# Mutating an antibody Fv against a conserved alphaproteobacterial protein

The target is a conserved protein from Alphaproteobacteria.

Target sequence: MDGHLKETEFQDAGLTAQSIVGEVMRRHPATLPVFLRRHMHCPGCPMAPFMTLAEAAENYRTDLGALLAELNAACR

Starting Fv, with its heavy (H:) and light (L:) chains each numbered sequentially: VH: EVQLQQSGPELVKPGASVKMSCKASGYTFTDYFMNWVKQSHGKSLEWIGRIVPKAGITFYNQKFKGKATLTVDKSSRTAHMELRSLTSADSALYFCVRQGIYYESYNTYWGQGTTVTVSS VL: DILLTQSPAILSVSPGERVSFSCRASQSVNNELHWYQQRTNGSPRLVIKYASTLASGIPSRFSGSGSGTDFTLSINSVESEDIADYYCQQLYSATHTFGGGTKLEIK

A model of the two together, with the target as the first chain:
């Protein structure tokens, strides 16, 4: 989803497979290099607000587990 | 209170198409993905796909590409699913499901289901 | 697709007994595994989210455990209102999948 938060959230407990790509980048700019190093065109993609991390990983044929680990490491 | 009200049962012939509806209330319709799930003969559950109401963007289970088409009408806060080229294998109970995104507040809300019966 | 295998197909227990449901994934889903209850003629209802977190409004006799590929739903003292089918679901992959379900019966 476009990354609206149902709750006025505060801290995320961590990024999950259902996290929205566009919101990940907007809330955590440090994650941009992770996408770029994996040749994922998420930073410039108009679809980013409408895709989950799982969907993006499938679309770009990248390992979701490694992607999540790297993204979460970048958010610390 | 979040509610998803689905359209009534459908009895249809093989080869026909059917379009069912899921009317949402109690929340901002464009803020959440709408999912669809098939339940065959009261047991196995299969995820069909989801639609982003704000933009009409869809993602389908490969198994249902070409069979199901998901759309929304934002003005009436209604999601639709059309099933085409119906066969007896399409006879099932179909749910719309609003699914949460965030860990802390994650929950799901299910419609009451629409029964489709395909008979010759 | 990630296959979820639930066993056994039917659990038959007496009121007050502890019962456990098994769900095994064909590959790791981390903690992105959820449990649903579906009573006769009802819609599925979320019981456990993210493997081990109790969903809102669900009695504390329900609990969940596991991560990766092996997951367990437990009811520590079964009540008659718990008669239902129980399903696991994974949201780790882009294509969501469900287990085949386990029916809980009370003797």
């Amino acid at each position: 989803m476009d990354g609206h938060l149902k709750e006025t959230e505060f801290q995320d407990a961590g990024l999950t497979a259902q996290s929205i790509v566009g919101e990940v980048m907007r809330r955590h700019p440090a994650t941009l290099p992770v996408f770029l190093r994996r040749h994922m065109h998420c930073p410039g993609c108009p679809m980013a607000p409408f895709m989950t991390l799982a969907e993006a990983a499938e679309n770009y044929r990248t390992d979701l587990g490694a992607l999540l680990a790297e993204l979460n490491a970048a958010c610390r | 209170e979040v509610q998803l009200q689905q359209s009534g049962p459908e009895l249809v012939k093989p080869g026909a198409s059917v379009k069912m509806s899921c009317k949402a209330s109690g929340y901002t319709f464009t803020d959440y993905f709408m999912n669809w799930v098939k339940q065959s003969h009261g047991k196995s559950l299969e995820w069909i796909g989801r639609i982003v109401p704000k933009a009409g963007i869809t993602f389908y289970n490969q198994k249902f590409k070409g069979k199901a088409t998901l759309t929304v009408d934002k003005s009436s806060r209604t999601a639709h699913m059309e099933l085409r080229s119906l066969t007896s294998a399409d006879s099932a109970l179909y749910f719309c499901v609003r699914q949460g995104i965030y860990y802390e507040s994650y929950n799901t809300y299910w419609g009451q289901g629409t029964t489709v019966t395909v008979s010759s | 697709d990630i296959l979820l295998t639930q066993s056994p197909a039917i659990l038959s227990v007496s009121p007050g007994e502890r019962v456990s449901f098994s769900c095994r994934a064909s590959q790791s889903v981390n903690n992105e595994l959820h449990w649903y209850q579906q009573r006769t003629n009802g819609s599925p209802r979320l019981v456990i989210k993210y493997a081990s977190t109790l969903a809102s409004g669900i009695p504390s006799r329900f609990s969940g455990s596991g991560s990766g590929t092996d997951f367990t739903l437990s009811i520590n003292s079964v009540e008659s209102e718990d008669i239902a089918d129980y399903y696991c679901q994974q949201l780790y992959s882009a294509t969501h999948t469900f287990g085949g379900g386990t029916k809980l019966e009370i003797k």

Every structure and outcome here was predicted computationally, and none has been tested in the lab.

## 1. H:F33G, H:K54Y and L:Y50W

In the starting design, H:F33 in CDR-H1 rested against the target's I20 and T52. H:K54 in CDR-H2 formed a salt bridge with target D2, and L:Y50 in CDR-L2 touched target T16.

The mutant underperformed the starting design by a wide margin in silico and could not be placed reliably on the target. Losing both a hydrophobic ring and a charge pair may have been too costly. The starting design remained the running best.

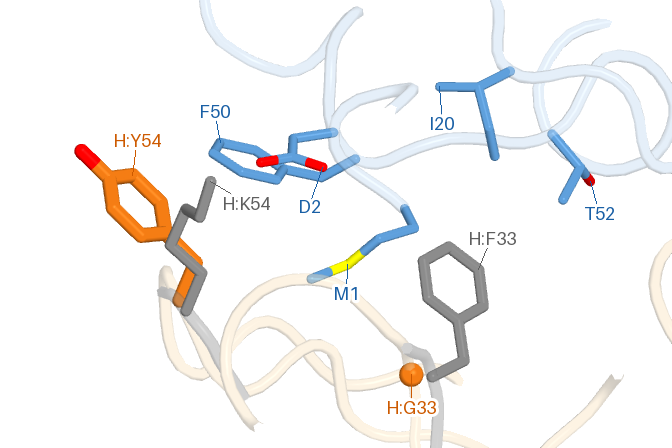
H:F33G and H:K54Y overlaid on the starting pose near D2, I20 and T52, with old side chains in gray, new ones in orange and target residues in blue. Throughout, dashed lines are the polar contacts of just the one model drawn; only those that persist from model to model count as bonds in the text.

## 2. H:F33M, H:F59N and L:A94L

This mutant changed H:F33 together with two residues that lay against the target's E55: H:F59 in CDR-H2 and L:A94 in CDR-L3.

It badly underperformed the running best in silico, with no dependable binding pose. Swapping a ring for a small polar group while enlarging the alanine may have spoiled the fit around E55.

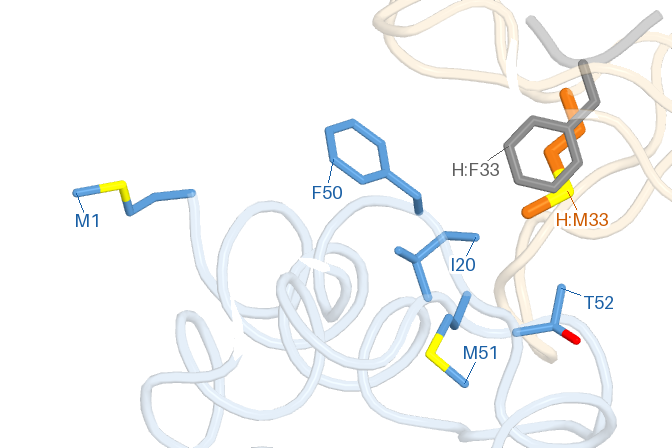
H:F33M beside target I20, F50 and T52.

## 3. H:Y102F, L:E32Y and L:Y92F

H:Y102 in CDR-H3 leaned on target L5. L:E32 in CDR-L1 contacted T16 and A17 and hydrogen-bonded to the A17 backbone, while L:Y92 in CDR-L3 lay against L64 and hydrogen-bonded to the G65 backbone.

In silico, this combination underperformed severely, and its placement was uncertain. Phenylalanine lacks tyrosine's hydroxyl, and tyrosine lacks glutamate's carboxylate, so the light chain plausibly lost its polar hold on the target backbone.

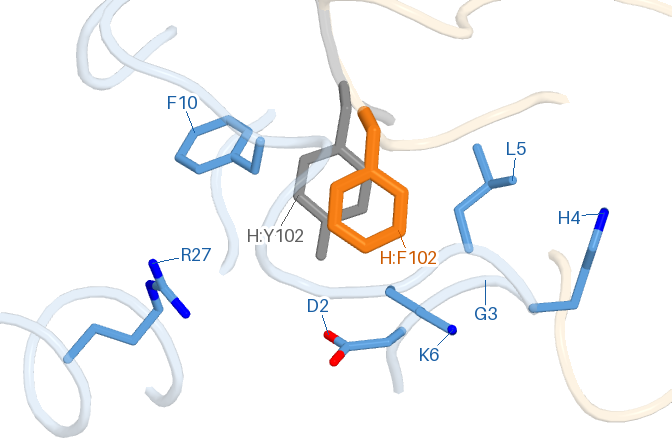
H:Y102F near target H4, L5 and F10.

## 4. H:Y32I, H:R50M and L:N30T

Neither H:Y32 nor L:N30, each in its chain's first CDR, touched the target consistently. H:R50 in CDR-H2 made a salt bridge with target E55 and a hydrogen bond to the backbone of F50.

The mutant underperformed heavily in silico and gave no trustworthy pose. The arginine mutation is the natural suspect, because methionine supplies neither its charge nor its hydrogen-bond donors, but it was not tested alone.

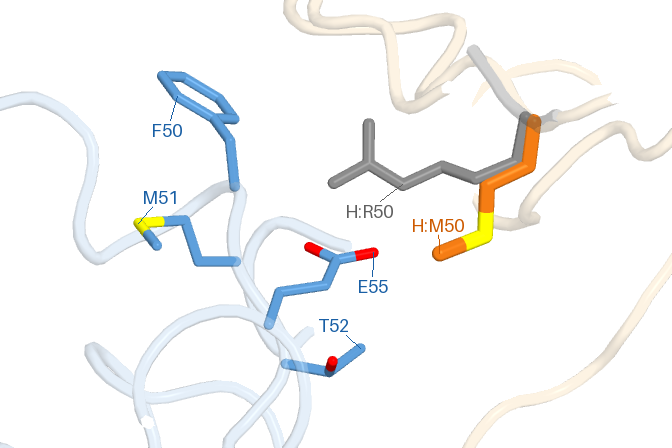
H:R50M overlaid on the starting pose, by target F50 and E55.

## 5. H:T30P, H:F33Y and L:Y92K

H:T30 in CDR-H1 had no stable contact with the target. H:F33 covered I20 and T52, and L:Y92 engaged L64 and G65.

This mutant underperformed in silico and was set aside. H:P30 stayed off the target, while H:Y33 kept I20 and traded T52 for a hydrogen bond to the F50 backbone. H:F59 picked up M51. L:K92 still reached L64 but lost the bond to G65, which may have outweighed those gains.

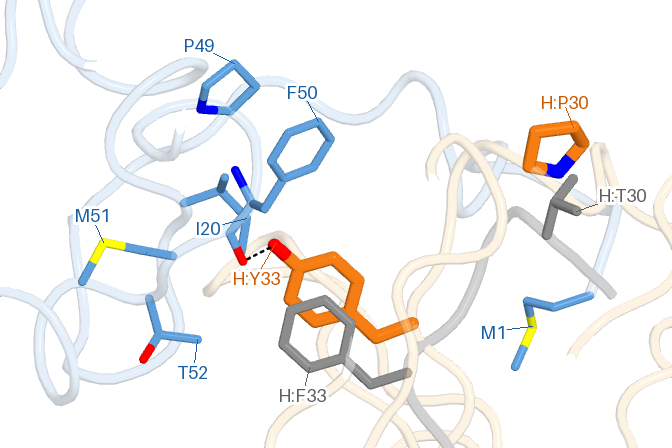
H:F33Y and H:T30P with target I20, F50 and T52.

## 6. H:A55L, H:I57L and L:S93I

In CDR-H2, H:A55 sat against target F50, and H:I57 against both M47 and F50. L:S93 in CDR-L3 only grazed Q18 and A54.

The result underperformed the running best sharply in silico, without a credible pose. Leucines might seem suited to a greasy patch, but an alanine already in contact may leave little room for a larger side chain.

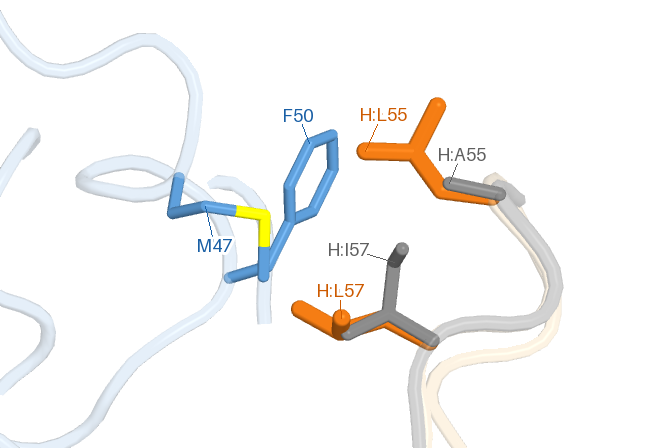
H:I57L and H:A55L overlaid on the starting pose, next to target M47 and F50.

## 7. H:I57W, H:F59Y and L:A94Y

Here large aromatics replaced H:I57, which touched the target's M47 and F50, and H:F59 and L:A94, which both touched E55.

In silico, the mutant underperformed. Yet H:W57 added P46 to its contacts, H:Y59 held on to E55, L:Y94 spanned E55 and E58, and H:K54 gained F50. These contacts do not explain the decline, though they show that touching more of the target need not improve a design.

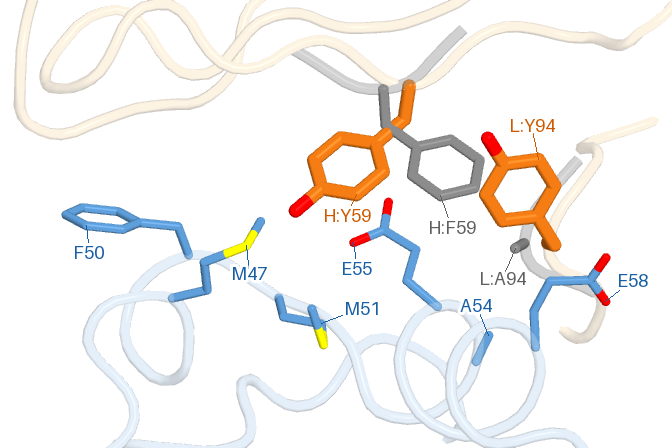
L:A94Y and H:F59Y near target A54, E55 and E58.

## 8. H:F33Y, H:F59L and L:T95S

H:F33, the partner of target I20 and T52, again became tyrosine. H:F59 had lain against E55, while L:T95 in CDR-L3 made no lasting contact.

This set underperformed by a large margin in silico, and no convincing pose emerged. Mutant 5 had kept a pose with the same H:F33Y, so suspicion falls more on the other mutations, particularly the loss of the ring at H:59.

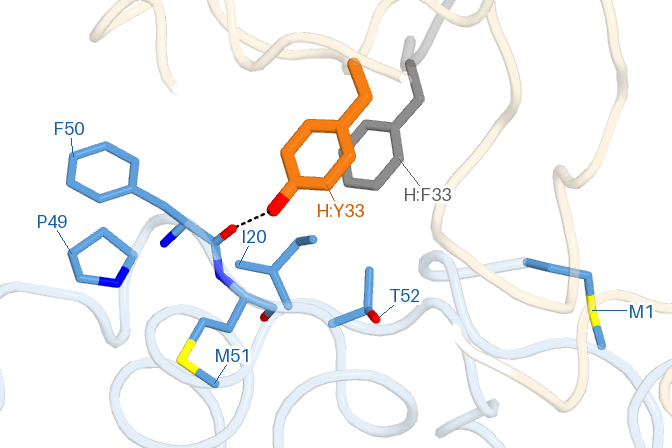
H:F33Y among target I20, F50 and T52.

## 9. H:R50Q, H:Y102L and L:Y92H

H:R50 had bonded to target E55 and the F50 backbone, H:Y102 had touched L5, and L:Y92 had engaged L64 and G65.

The mutant greatly underperformed in silico, leaving its position on the target unresolved. Glutamine and histidine can both form hydrogen bonds, but they are shorter than the residues they replaced, and glutamine is uncharged. Polarity alone was probably not enough.

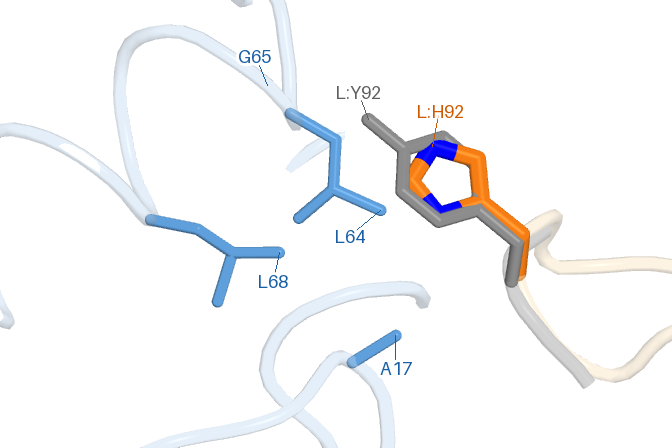
L:Y92H overlaid on the starting pose, near target L64 and G65.

## 10. H:D31F, H:V52W and L:S93I

H:D31 in CDR-H1 just brushed target M1, as L:S93 did Q18 and A54. H:V52 in CDR-H2 pressed against F50.

With all three enlarged, the design underperformed drastically in silico and had no reliable pose. The combined bulk may have crowded the interface, but no single mutation can be blamed.

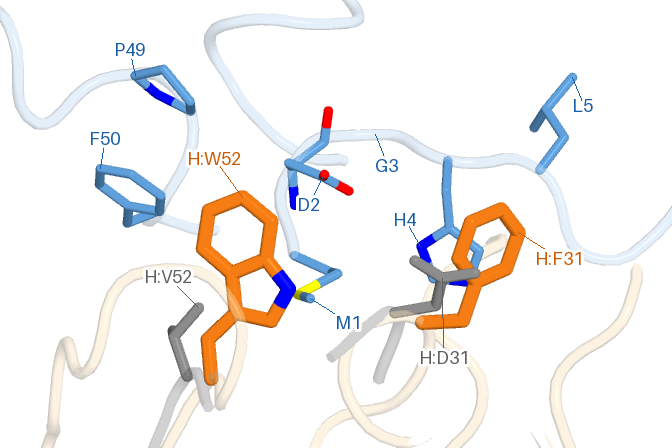
H:D31F and H:V52W overlaid on the starting pose, with target M1, D2 and F50.

## 11. H:D31S, H:Y102I and L:Y92N

These mutations replaced H:D31, at the fringe by target M1, and two tyrosines: H:Y102 on L5, and L:Y92 on L64 and G65.

The mutant underperformed the running best in silico. H:S31 and H:I102 found no consistent partners, L:N92 only skimmed A17, A54 and L64, and L:E32 let go of T16. H:F59 gained F50 and M51, and the L:A94 backbone bonded to E58, but this apparently did not make up for the looser fit around L:92.

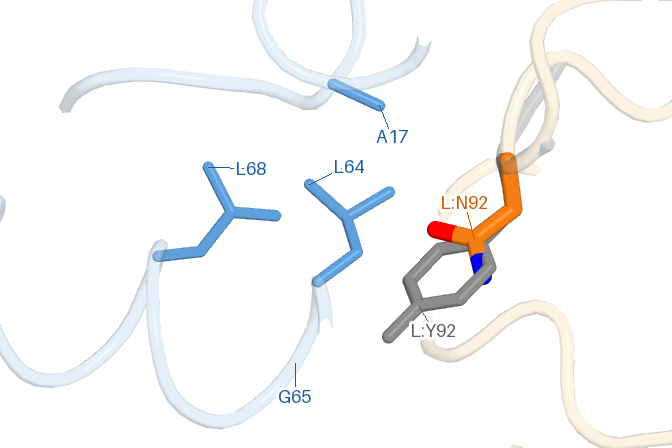
L:Y92N with target A17, L64 and G65.

## 12. H:I101V, H:Y102K and L:Y92K

H:I101 in CDR-H3 nestled against target M1 and I20. Its neighbor H:Y102 touched L5, and L:Y92 held L64 and G65.

This design underperformed in silico, so the starting design was still the running best. H:K102 formed a salt bridge with D12, but the shorter H:V101 made only glancing contact with T16, Q18 and I20. L:K92 again kept L64 without the G65 bond. The new charge pair seemingly could not offset those losses.

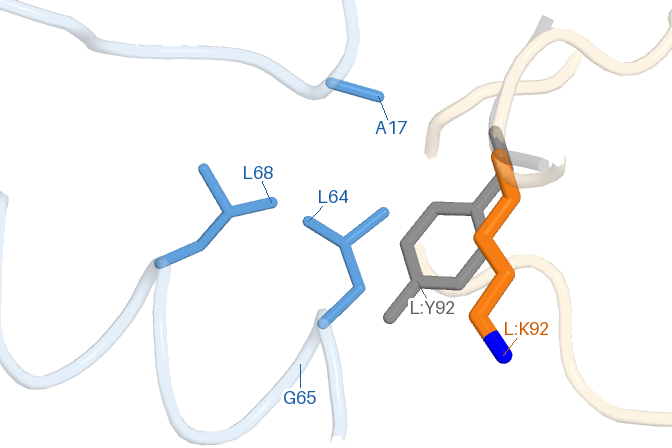
L:Y92K beside target L64, G65 and L68.

## 13. H:I57K, H:Y102L and H:Y103K

H:I57 lay on the target's M47 and F50. In CDR-H3, H:Y102 touched L5, and H:Y103 hardly reached A13.

The mutant outperformed the starting design in silico and became the running best, carrying all three mutations forward. H:K57 preserved contact with M47 and F50, probably through the hydrocarbon part of its side chain. H:L102 met E7, H:K103 settled against T16, and H:E104 gained A13.

A better-seated CDR-H3 may have helped, as may added positive charge against an acidic target, although neither lysine formed a salt bridge. H:Y102L had also been in mutant 9, so a mutation could appear in both a weaker design and a stronger one.

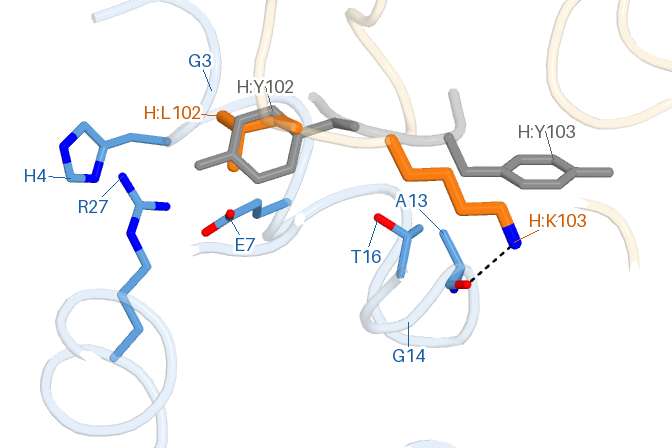
H:Y102L and H:Y103K near target E7, A13 and T16.

## 14. H:A55V, L:L91S and L:H96D

H:A55 touched target F50, and the other two residues converged on Q18 from CDR-L3. L:L91 lay against it and hydrogen-bonded to it through its own backbone, while L:H96 made another hydrogen bond.

The mutant underperformed the new running best by a long way in silico, with no dependable pose. Shortening both CDR-L3 side chains may have opened up the site around Q18, and valine may have crowded F50.

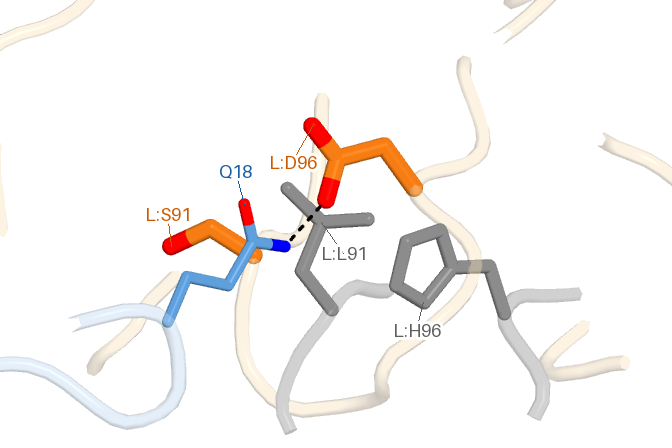
L:L91S and L:H96D around target Q18.

## 15. H:F59Y, L:Y50D and L:Y92M

In the running best, H:F59 spread across target M47, F50, M51 and E55. L:Y50 rested on T16, and L:Y92 engaged L64 and G65.

In silico, the mutant underperformed steeply and could not be positioned with confidence. Methionine could not replace the hydroxyl at L:92, and aspartate put negative charge where a ring had covered T16. Either could have contributed, as could the new hydroxyl at H:59.

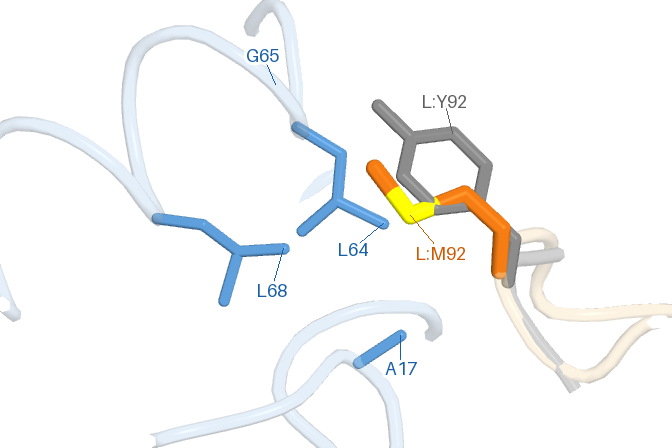
L:Y92M near target L64, G65 and L68.

## 16. H:D31S, H:F59N and H:K103Y

H:D31 no longer touched the target steadily. H:F59 covered M47, F50, M51 and E55, and H:K103, here returned to tyrosine, lay against T16.

The design underperformed the running best substantially in silico. H:S31 only brushed D2 and H4. H:N59 hydrogen-bonded to E55 but gave up the hydrophobic patch, H:Y103 touched G14 instead of T16, and H:E104 lost A13. The added hydrogen bond was probably poor compensation for the packing lost in both loops.

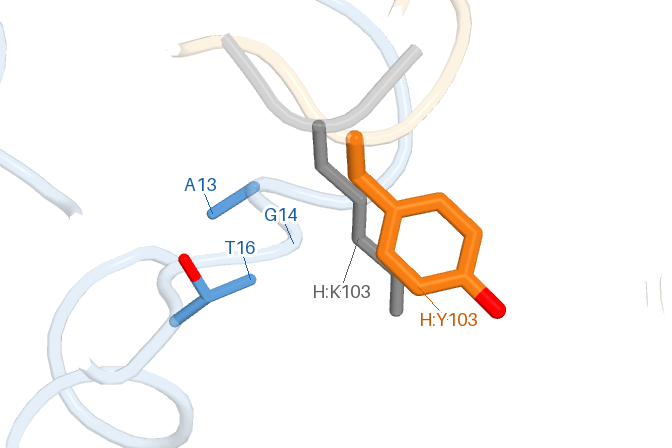
H:K103Y with target A13, G14 and T16.

## 17. H:F33L, H:V52Y and L:L91R

H:F33 was now resting on target I20, and H:V52 on F50. L:L91 lay against Q18 and bonded to it through its backbone.

This mutant outperformed the running best in silico and took its place. H:L33 kept I20, H:Y52 bridged I20 and F50, and L:R91 preserved both the packing and the backbone bond with Q18. The pose shifted, with H:K54 gaining a salt bridge to E23 and H:E104 leaving A13.

Trimming H:33 may have made room for a ring at H:52, which would fit the poor showing of tryptophan there alongside H:F33 in mutant 10. The individual contributions were not separated.

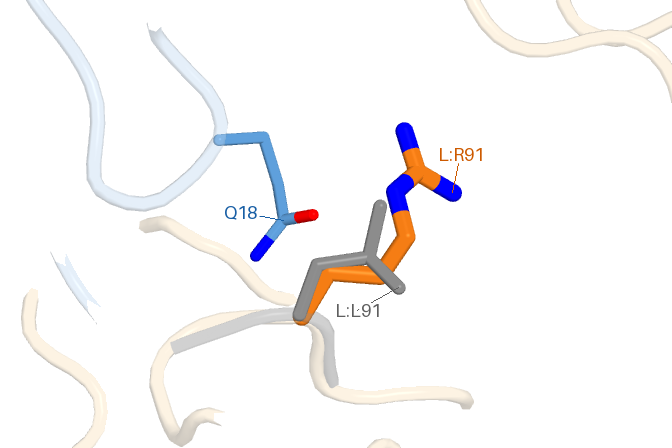
L:L91R next to target Q18.

## The best design and what the target wants

Mutant 17 was the best overall, outperforming the starting design by a wide margin in silico with a confidently predicted interface. It carried H:F33L, H:V52Y, H:I57K, H:Y102L, H:Y103K and L:L91R.

Final sequence: VH: EVQLQQSGPELVKPGASVKMSCKASGYTFTDYLMNWVKQSHGKSLEWIGRIYPKAGKTFYNQKFKGKATLTVDKSSRTAHMELRSLTSADSALYFCVRQGILKESYNTYWGQGTTVTVSS VL: DILLTQSPAILSVSPGERVSFSCRASQSVNNELHWYQQRTNGSPRLVIKYASTLASGIPSRFSGSGSGTDFTLSINSVESEDIADYYCQQRYSATHTFGGGTKLEIK

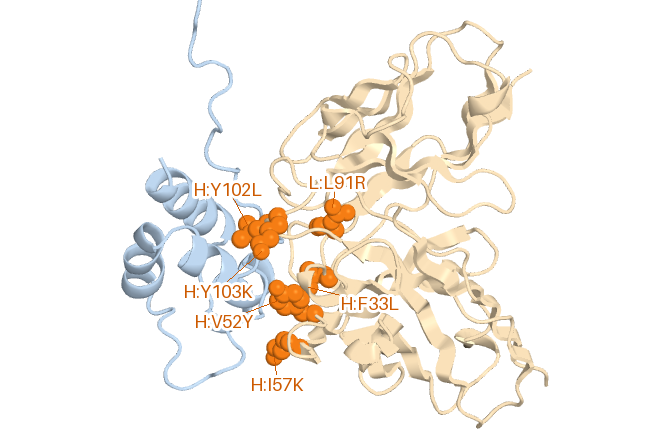
The final complex, with the target in pale blue, the binder in pale orange and side chains that differ from the start as orange spheres.

The predictions favor nonpolar cover for the target's I20, M47 and F50. Leucine at H:33, tyrosine at H:52 and isoleucine at H:101 met I20. The same tyrosine, a small alanine at H:55 and a lysine at H:57 surrounded F50, with the lysine also reaching M47.

They also favor positive partners for the helical glutamates: arginine at H:50 for E55 and the F50 backbone, and lysine at H:54 for E23, where H:I101 and H:L102 packed as well. Phenylalanine at H:59 and alanine at L:94 lay against E55.

Target Q18 was held by hydrogen bonds and packing from H:Q99, L:H96 and L:91, where a long side chain appeared suitable. Nearby, glutamate at L:32 bonded to the A17 backbone and tyrosine at L:50 covered T16. Tyrosine at L:92 combined a ring for L64 with a hydroxyl for the G65 backbone.

The predictions discourage replacing H:R50, H:F59 or L:Y92, enlarging H:A55 or L:A94, and giving up snug packing for an isolated polar contact. Every mutant that replaced one of those five residues underperformed, although each carried other mutations too, so the evidence is stronger for combinations than for any single position.